# A nanobody interface with Immunity protein 53

The target is Immunity protein 53 from Pseudomonadota: MRDPDHLAWLANWYGLQCDGDWEHQDGIRIETLDNPGWMVTVSLTGTELEARAFTATGSGETMGGDGDPKTRWHDCQVASGEFRGACGVFDLGRVLGIFRDWAESRPG

The starting binder is a nanobody: QVQLVESGGGLVQAGGSLRLSCAASGFTSWLYIMHWYRQAPGKEREWVAAIHNMSSLTHYADSVKGRFTISRDNAKNTVYLQMNSLKPEDTAVYYCNVREYGSRGRATDYWGQGTQVTVSA

Structure prediction before any mutation:
Amino acid sequence: MRDPDHLAWLANWYGLQCDGDWEHQDGIRIETLDNPGWMVTVSLTGTELEARAFTATGSGETMGGDGDPKTRWHDCQVASGEFRGACGVFDLGRVLGIFRDWAESRPG
Amino acid sequence: QVQLVESGGGLVQAGGSLRLSCAASGFTSWLYIMHWYRQAPGKEREWVAAIHNMSSLTHYADSVKGRFTISRDNAKNTVYLQMNSLKPEDTAVYYCNVREYGSRGRATDYWGQGTQVTVSA
């Protein structure tokens, strides 16, 4: 339901980071995992999120270790200047939503 | 190469406690999950507990829930298994496992050599 909304949101967020330099050196990667699943990285260097605190979060009893594409899971952190998410086949929207919610949050 | 060194096994009376440690090094990826497994004589290796490397979310097999606690020390790259209220059926070789996901998400399993836990009646 929110997956299409999160993708449009991400596209807009990405566009706002583009200053002629960031998108050439940094950017966003979304790749498949052999579990199966998805891996998402978003560079935070030079963005307003660079110093924003993130509480690592996850869900699911396995990280797709059973090889079942229907297994729901995710794990997310911020480390080494990037947002990092990993998830099951049907959880990409969840990860993108976590990033969105964090990016739209206000301290205090 | 990921390297795993288990310690903390031994002989203990039923009702007692032990704490296992698994020191890990040599990670080449930021995406991995750590597990404890065990294998009793004549039985297949069974999963015991898992901890996510990013969120530290924990999971347990039903047979150990409420008695065992998995935890990690981020500074030492060490995972622990606190085993309380031990029973003779907990007797097994305990193995540390790391599943590390590399380029294009390909997974590699690394195993420690195991540590023996023996629980006497």

The site spans several target strands and adjoining loops. Binder CDR1 lies against target L33, M39 and A86, CDR2 against target D75 to Q77 and T57 to M63, and CDR3 against target D34 and N35. Numbering is sequential along each chain, and residues belong to the binder unless marked as the target's.

All structures and changes in binding are computed, with none measured. Each round is compared with the parent, the best design so far.

## CDR2 and the target strands

In the first round, H52Y may render the binder far less potent at binding than the parent. H52 rests against target M63 and D75, whereas the variant cannot be placed reliably. The larger ring probably lacks room.

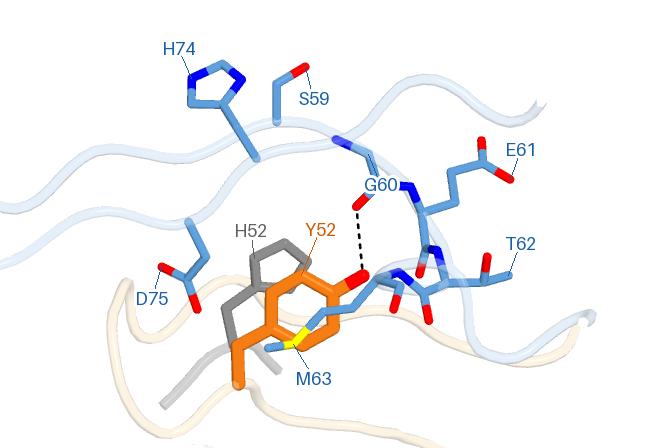
H52Y near target M63 and D75, with the old side chain gray, the new one orange and target residues blue. These views use one predicted model apiece and draw its polar contacts as dashes; the description keeps to bonds found in a majority of the models.

Grafting M54I onto the parent is predicted to loosen its grip greatly. M54 lies along target D75, C76 and Q77, its backbone hydrogen-bonded to the aspartate. Isoleucine yields no dependable complex, perhaps because branching next to the backbone hinders this close approach.

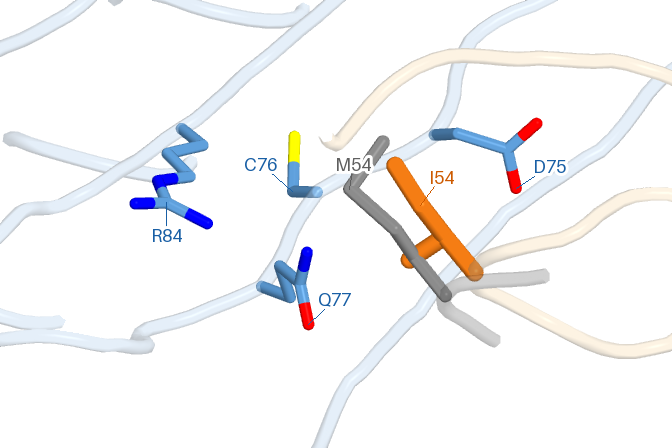
M54I beside target D75, C76 and Q77.

Put simply, L57D is expected to make the binder stick less tightly. L57 covers target S59, and with aspartate the binding arrangement becomes uncertain. Partly burying an unpaired charge may be the cost.

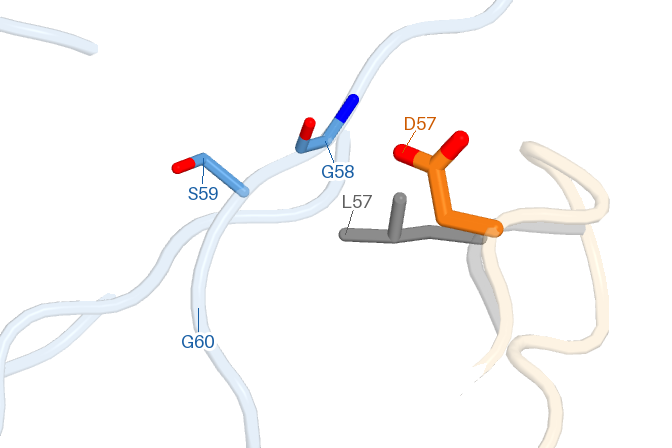
L57D overlaid on the parent's pose, near target G58, S59 and G60.

In the H52F and M54F variant, predicted recognition is far poorer than in the parent. The original pair touches target M63 and D75 to Q77, but the variant finds no convincing position. Either phenyl ring could cause crowding.

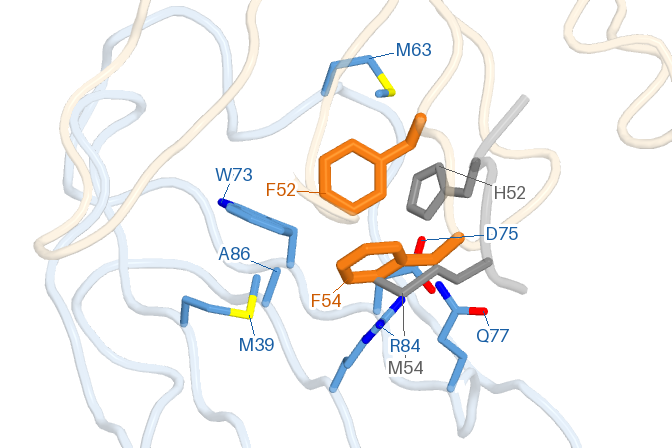
H52F and M54F among target M63, W73, D75 and Q77.

Introduced into the binder, M54L gives an improved computed affinity, and this variant becomes the parent. Leucine keeps the packing against target D75 to Q77, while its backbone hydrogen bond moves from target D75 to Q77, and binder S55 gains contact with target A56. Branching one carbon farther out than in isoleucine may let it fit this strand.

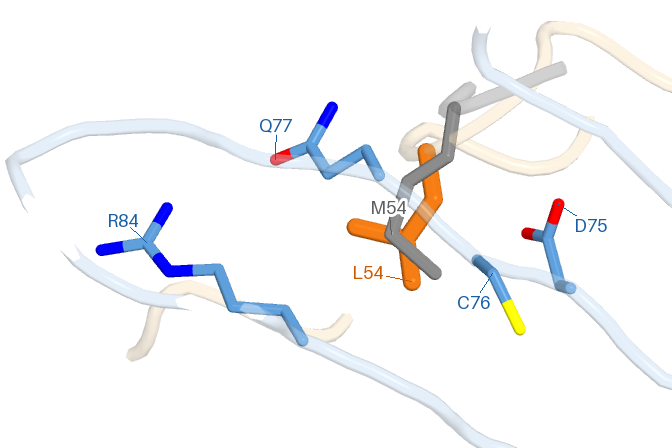
M54L beside target D75, C76 and Q77.

## CDR1 and its neighbouring loops

Together, L31F and H52Y may leave the binder far less potent at binding. In the parent, L31 meets target L33, M39 and A86, while H52 touches target T62 and W73 and hydrogen-bonds to target D75. No trustworthy complex emerges for the variant, and the first round makes tyrosine the likelier cause.

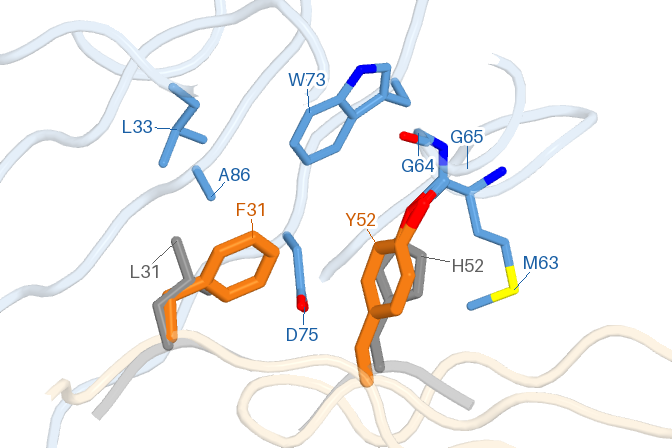
L31F and H52Y near target L33, W73, D75 and A86.

Grafting Y101H and G105F onto the parent loosens its modelled grip. H101 retains the hydrogen bond to target N35 but loses tyrosine's packing against target L33. F105 only grazes target D34, with which glycine shares a backbone hydrogen bond. Either loss could outweigh the gains, which include a bond from S103 to target E31.

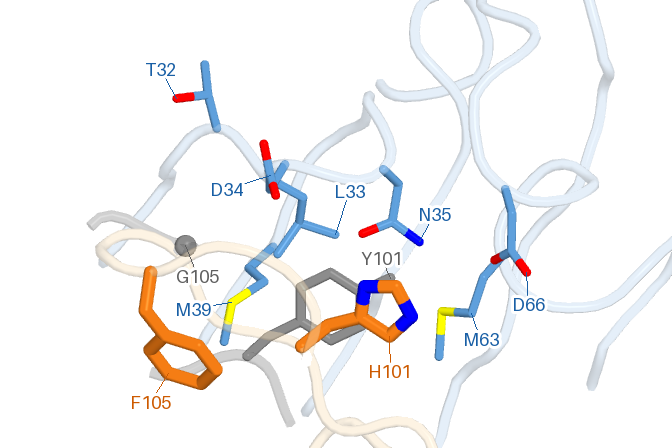
Y101H and G105F around target L33, D34 and N35.

On its own, L31F is predicted to make the binder stick more tightly, and it is carried forward. The ring keeps contact with target L33 and A86 and exchanges target M39 for W73, while binder W30 gains target G85. Aromatic packing plausibly fills this hydrophobic patch better, although H59 loses its hydrogen bond to the backbone of target G60.

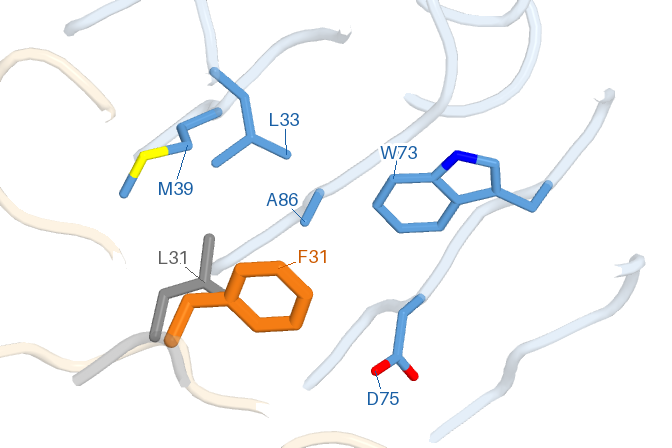
L31F among target L33, M39, W73 and A86.

In the I33V and S103D variant, computed recognition is poorer than in the parent. The faint contacts of I33 with target N35 and S103 with target E31 fade, and packing is lost between H52 and target W73 and between H59 and target T62. Aspartate may repel target E31, but its effect cannot be separated from valine's.

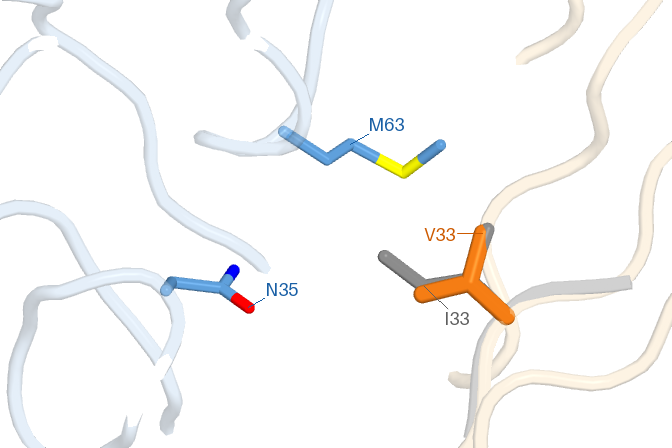
I33V near target N35 and M63.

Introduced together, F31I and L57P give a severely compromised predicted affinity. F31 normally meets target L33, W73 and A86, and L57 covers target G58 and S59, but the variant's placement is unresolved. Losing the aromatic ring, distorting CDR2 with proline, or both could be responsible.

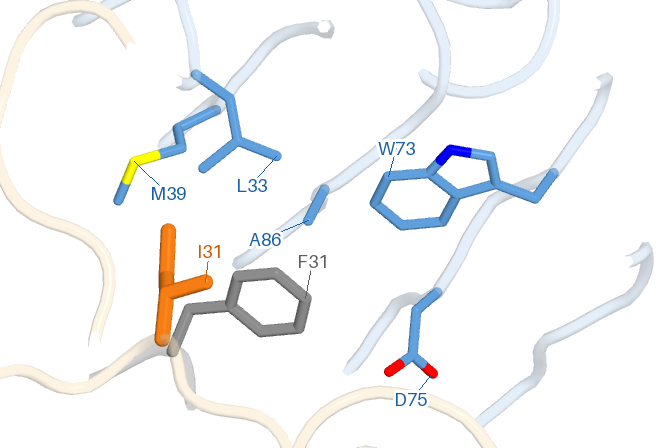
F31I overlaid on the parent's pose, near target L33, W73 and A86.

## The target's M63 loop and the edges of the site

H59F with R104G may render the binder far more potent at binding, and both substitutions pass into the new parent. Where histidine touches target E61 and T62, phenylalanine lies against target G60, T62 and M63. Framework W47 also reaches target M63, while S55 and R99 gain hydrogen bonds to the target backbone at G58 and G65, respectively. Position 104 merely brushes target E31 and T32 before and after. The contacts suggest better hydrophobic packing around the methionine, although neither substitution is tested alone.

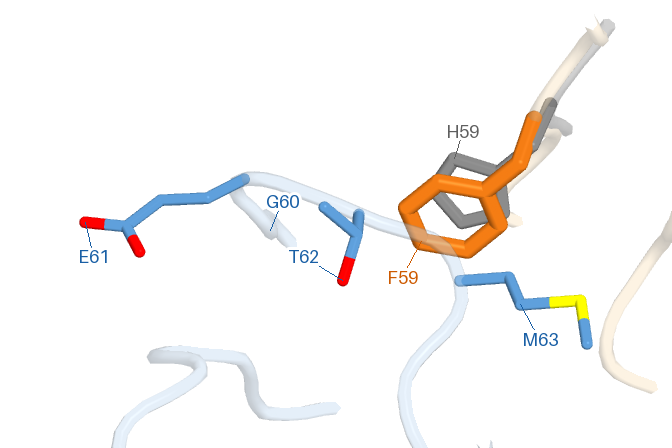
H59F against target G60, E61, T62 and M63.

Grafting W30L onto this parent is expected to loosen its grip greatly. Tryptophan spreads across target M39, T41, R84 and G85, and with leucine no reliable complex is found. The smaller side chain probably cannot span that surface.

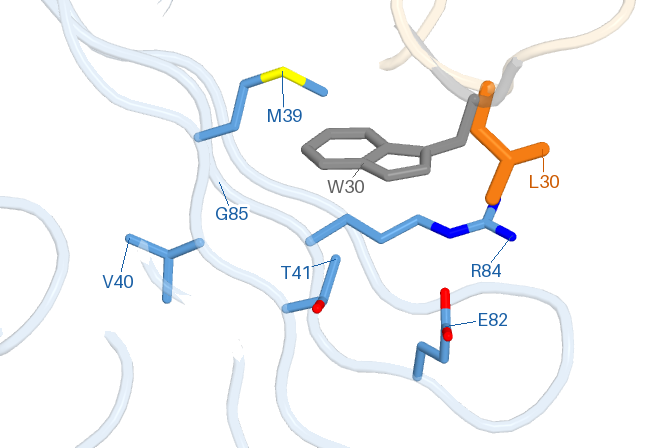
W30L overlaid on the parent's pose, near target M39, T41, R84 and G85.

Put simply, F59L with R106I makes the modelled binder stick far less tightly. L59 still reaches target T62 and M63 but trades target G60 for E61, while position 106 stays marginal to target D34. Despite new contacts elsewhere, W47 loses target M63, W30 loses target T41, and S55 loses its bond to target G58. The phenyl ring may help seat the wider interface.

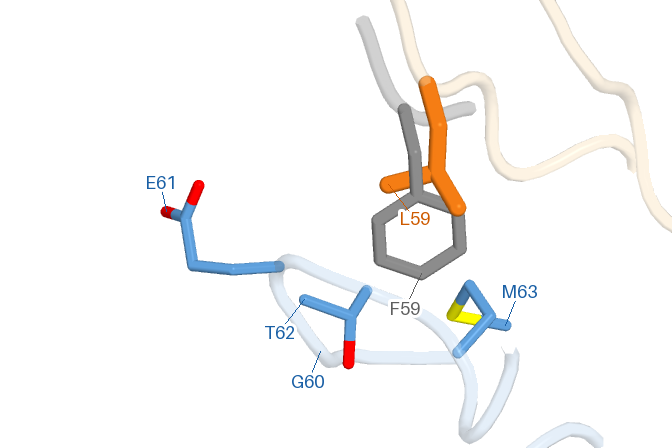
F59L against target G60, E61, T62 and M63.

In the L54F variant, predicted recognition is far poorer than in the parent. Phenylalanine adds contact with target C76 and R84, but its backbone bond shifts from target Q77 back to D75. S55 loses its bond to target G58, and W30 and Y101 lose some packing. The extra bulk seems to gain local contact by displacing other parts of the binder.

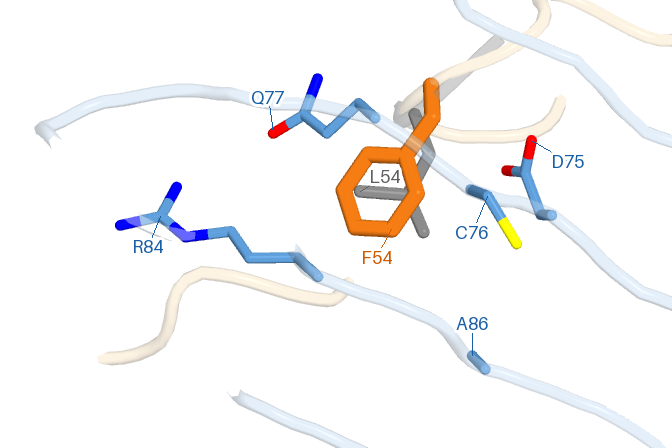
L54F beside target D75, C76, Q77 and R84.

Introduced as a pair, Y101Q and G102M sharply compromise computed affinity. Glutamine preserves the hydrogen bond to target N35 but lacks tyrosine's packing along target L33 to N35. Position 102 swaps a glancing contact with target M39 for one with target T32, and G105 loses its backbone bond to target D34. New hydrogen bonds from S103 and A107 apparently cannot compensate.

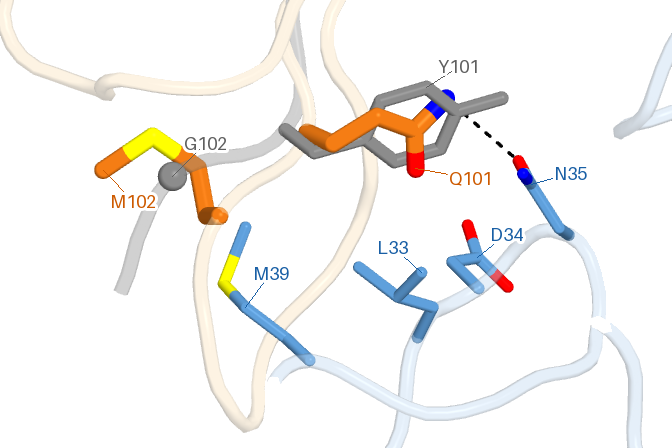
Y101Q and G102M around target L33, D34, N35 and M39.

W30V may render the binder far less potent at binding than the parent. The broad contact with target M39, T41, R84 and G85 gives way to an uncertain placement. As with leucine, hydrophobicity without the indole's area appears insufficient.

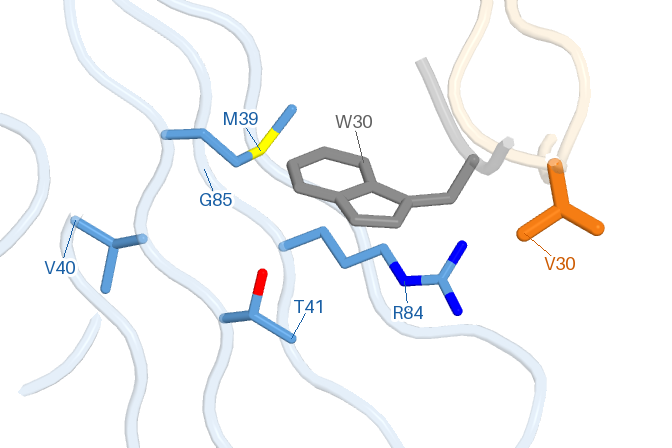
W30V near target M39, T41, R84 and G85.

Grafting F59I onto the parent greatly loosens its predicted grip. Isoleucine only skims target G60 to T62 and no longer reaches target M63, while W30, H52 and S55 each lose a contact. This single substitution supports the inference that a flat ring suits the loop better than a branched chain.

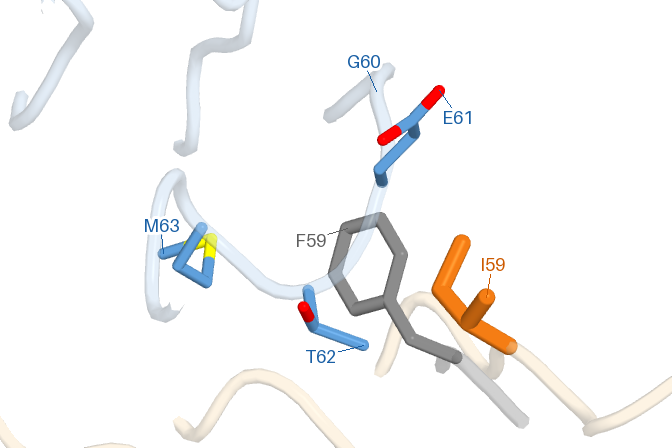
F59I near target G60, E61, T62 and M63.

S55H with Y101R is expected to make the binder stick far less tightly. H55 gains a bond to the backbone of target A56 but loses serine's side-chain bond to target D75. R101 bonds to the backbone of target T32, abandoning tyrosine's contacts with target L33 to N35, and both R99 and G105 lose their hydrogen bonds to the target. Either substitution could account for the decline.

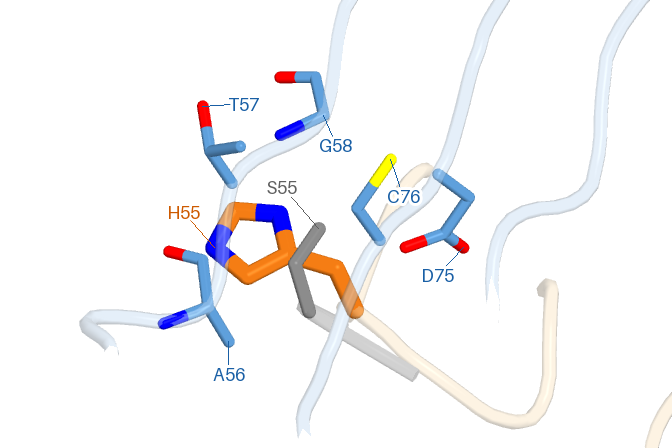
S55H among target A56, T57, G58 and D75.

## The interface as a whole

The best design carries L31F, M54L, H59F and R104G, and is predicted to bind far better than the starting nanobody: QVQLVESGGGLVQAGGSLRLSCAASGFTSWFYIMHWYRQAPGKEREWVAAIHNLSSLTFYADSVKGRFTISRDNAKNTVYLQMNSLKPEDTAVYYCNVREYGSGGRATDYWGQGTQVTVSA

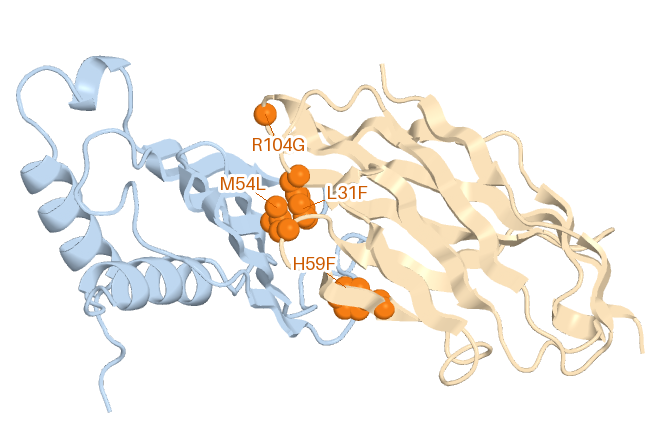
The final complex, with the target pale blue, the binder pale orange and side chains that differ from the start as orange spheres.

The predictions favor aromatic side chains at separate patches of this target: tryptophan at binder position 30 across target M39, T41 and R84, and phenylalanine at 31 against target L33 and W73. They also favor phenylalanine at 59, which joins W47 around target M63. Tyrosine at 101 combines packing with a hydrogen bond to target N35, although its replacements are tested only alongside other substitutions.

Near target D75, the preference is for a compact fit, with leucine at binder position 54 and hydrogen bonds to the aspartate from histidine at 52 and serine at 55. The favored design also keeps L57 over target S59 and the backbone bond from G105 to target D34. The predictions argue against aliphatic replacements at 30 or 59, larger rings at 52, isoleucine or phenylalanine at 54, and aspartate at 57. Added contacts appear to be worth little when they displace the existing packing and backbone hydrogen bonds.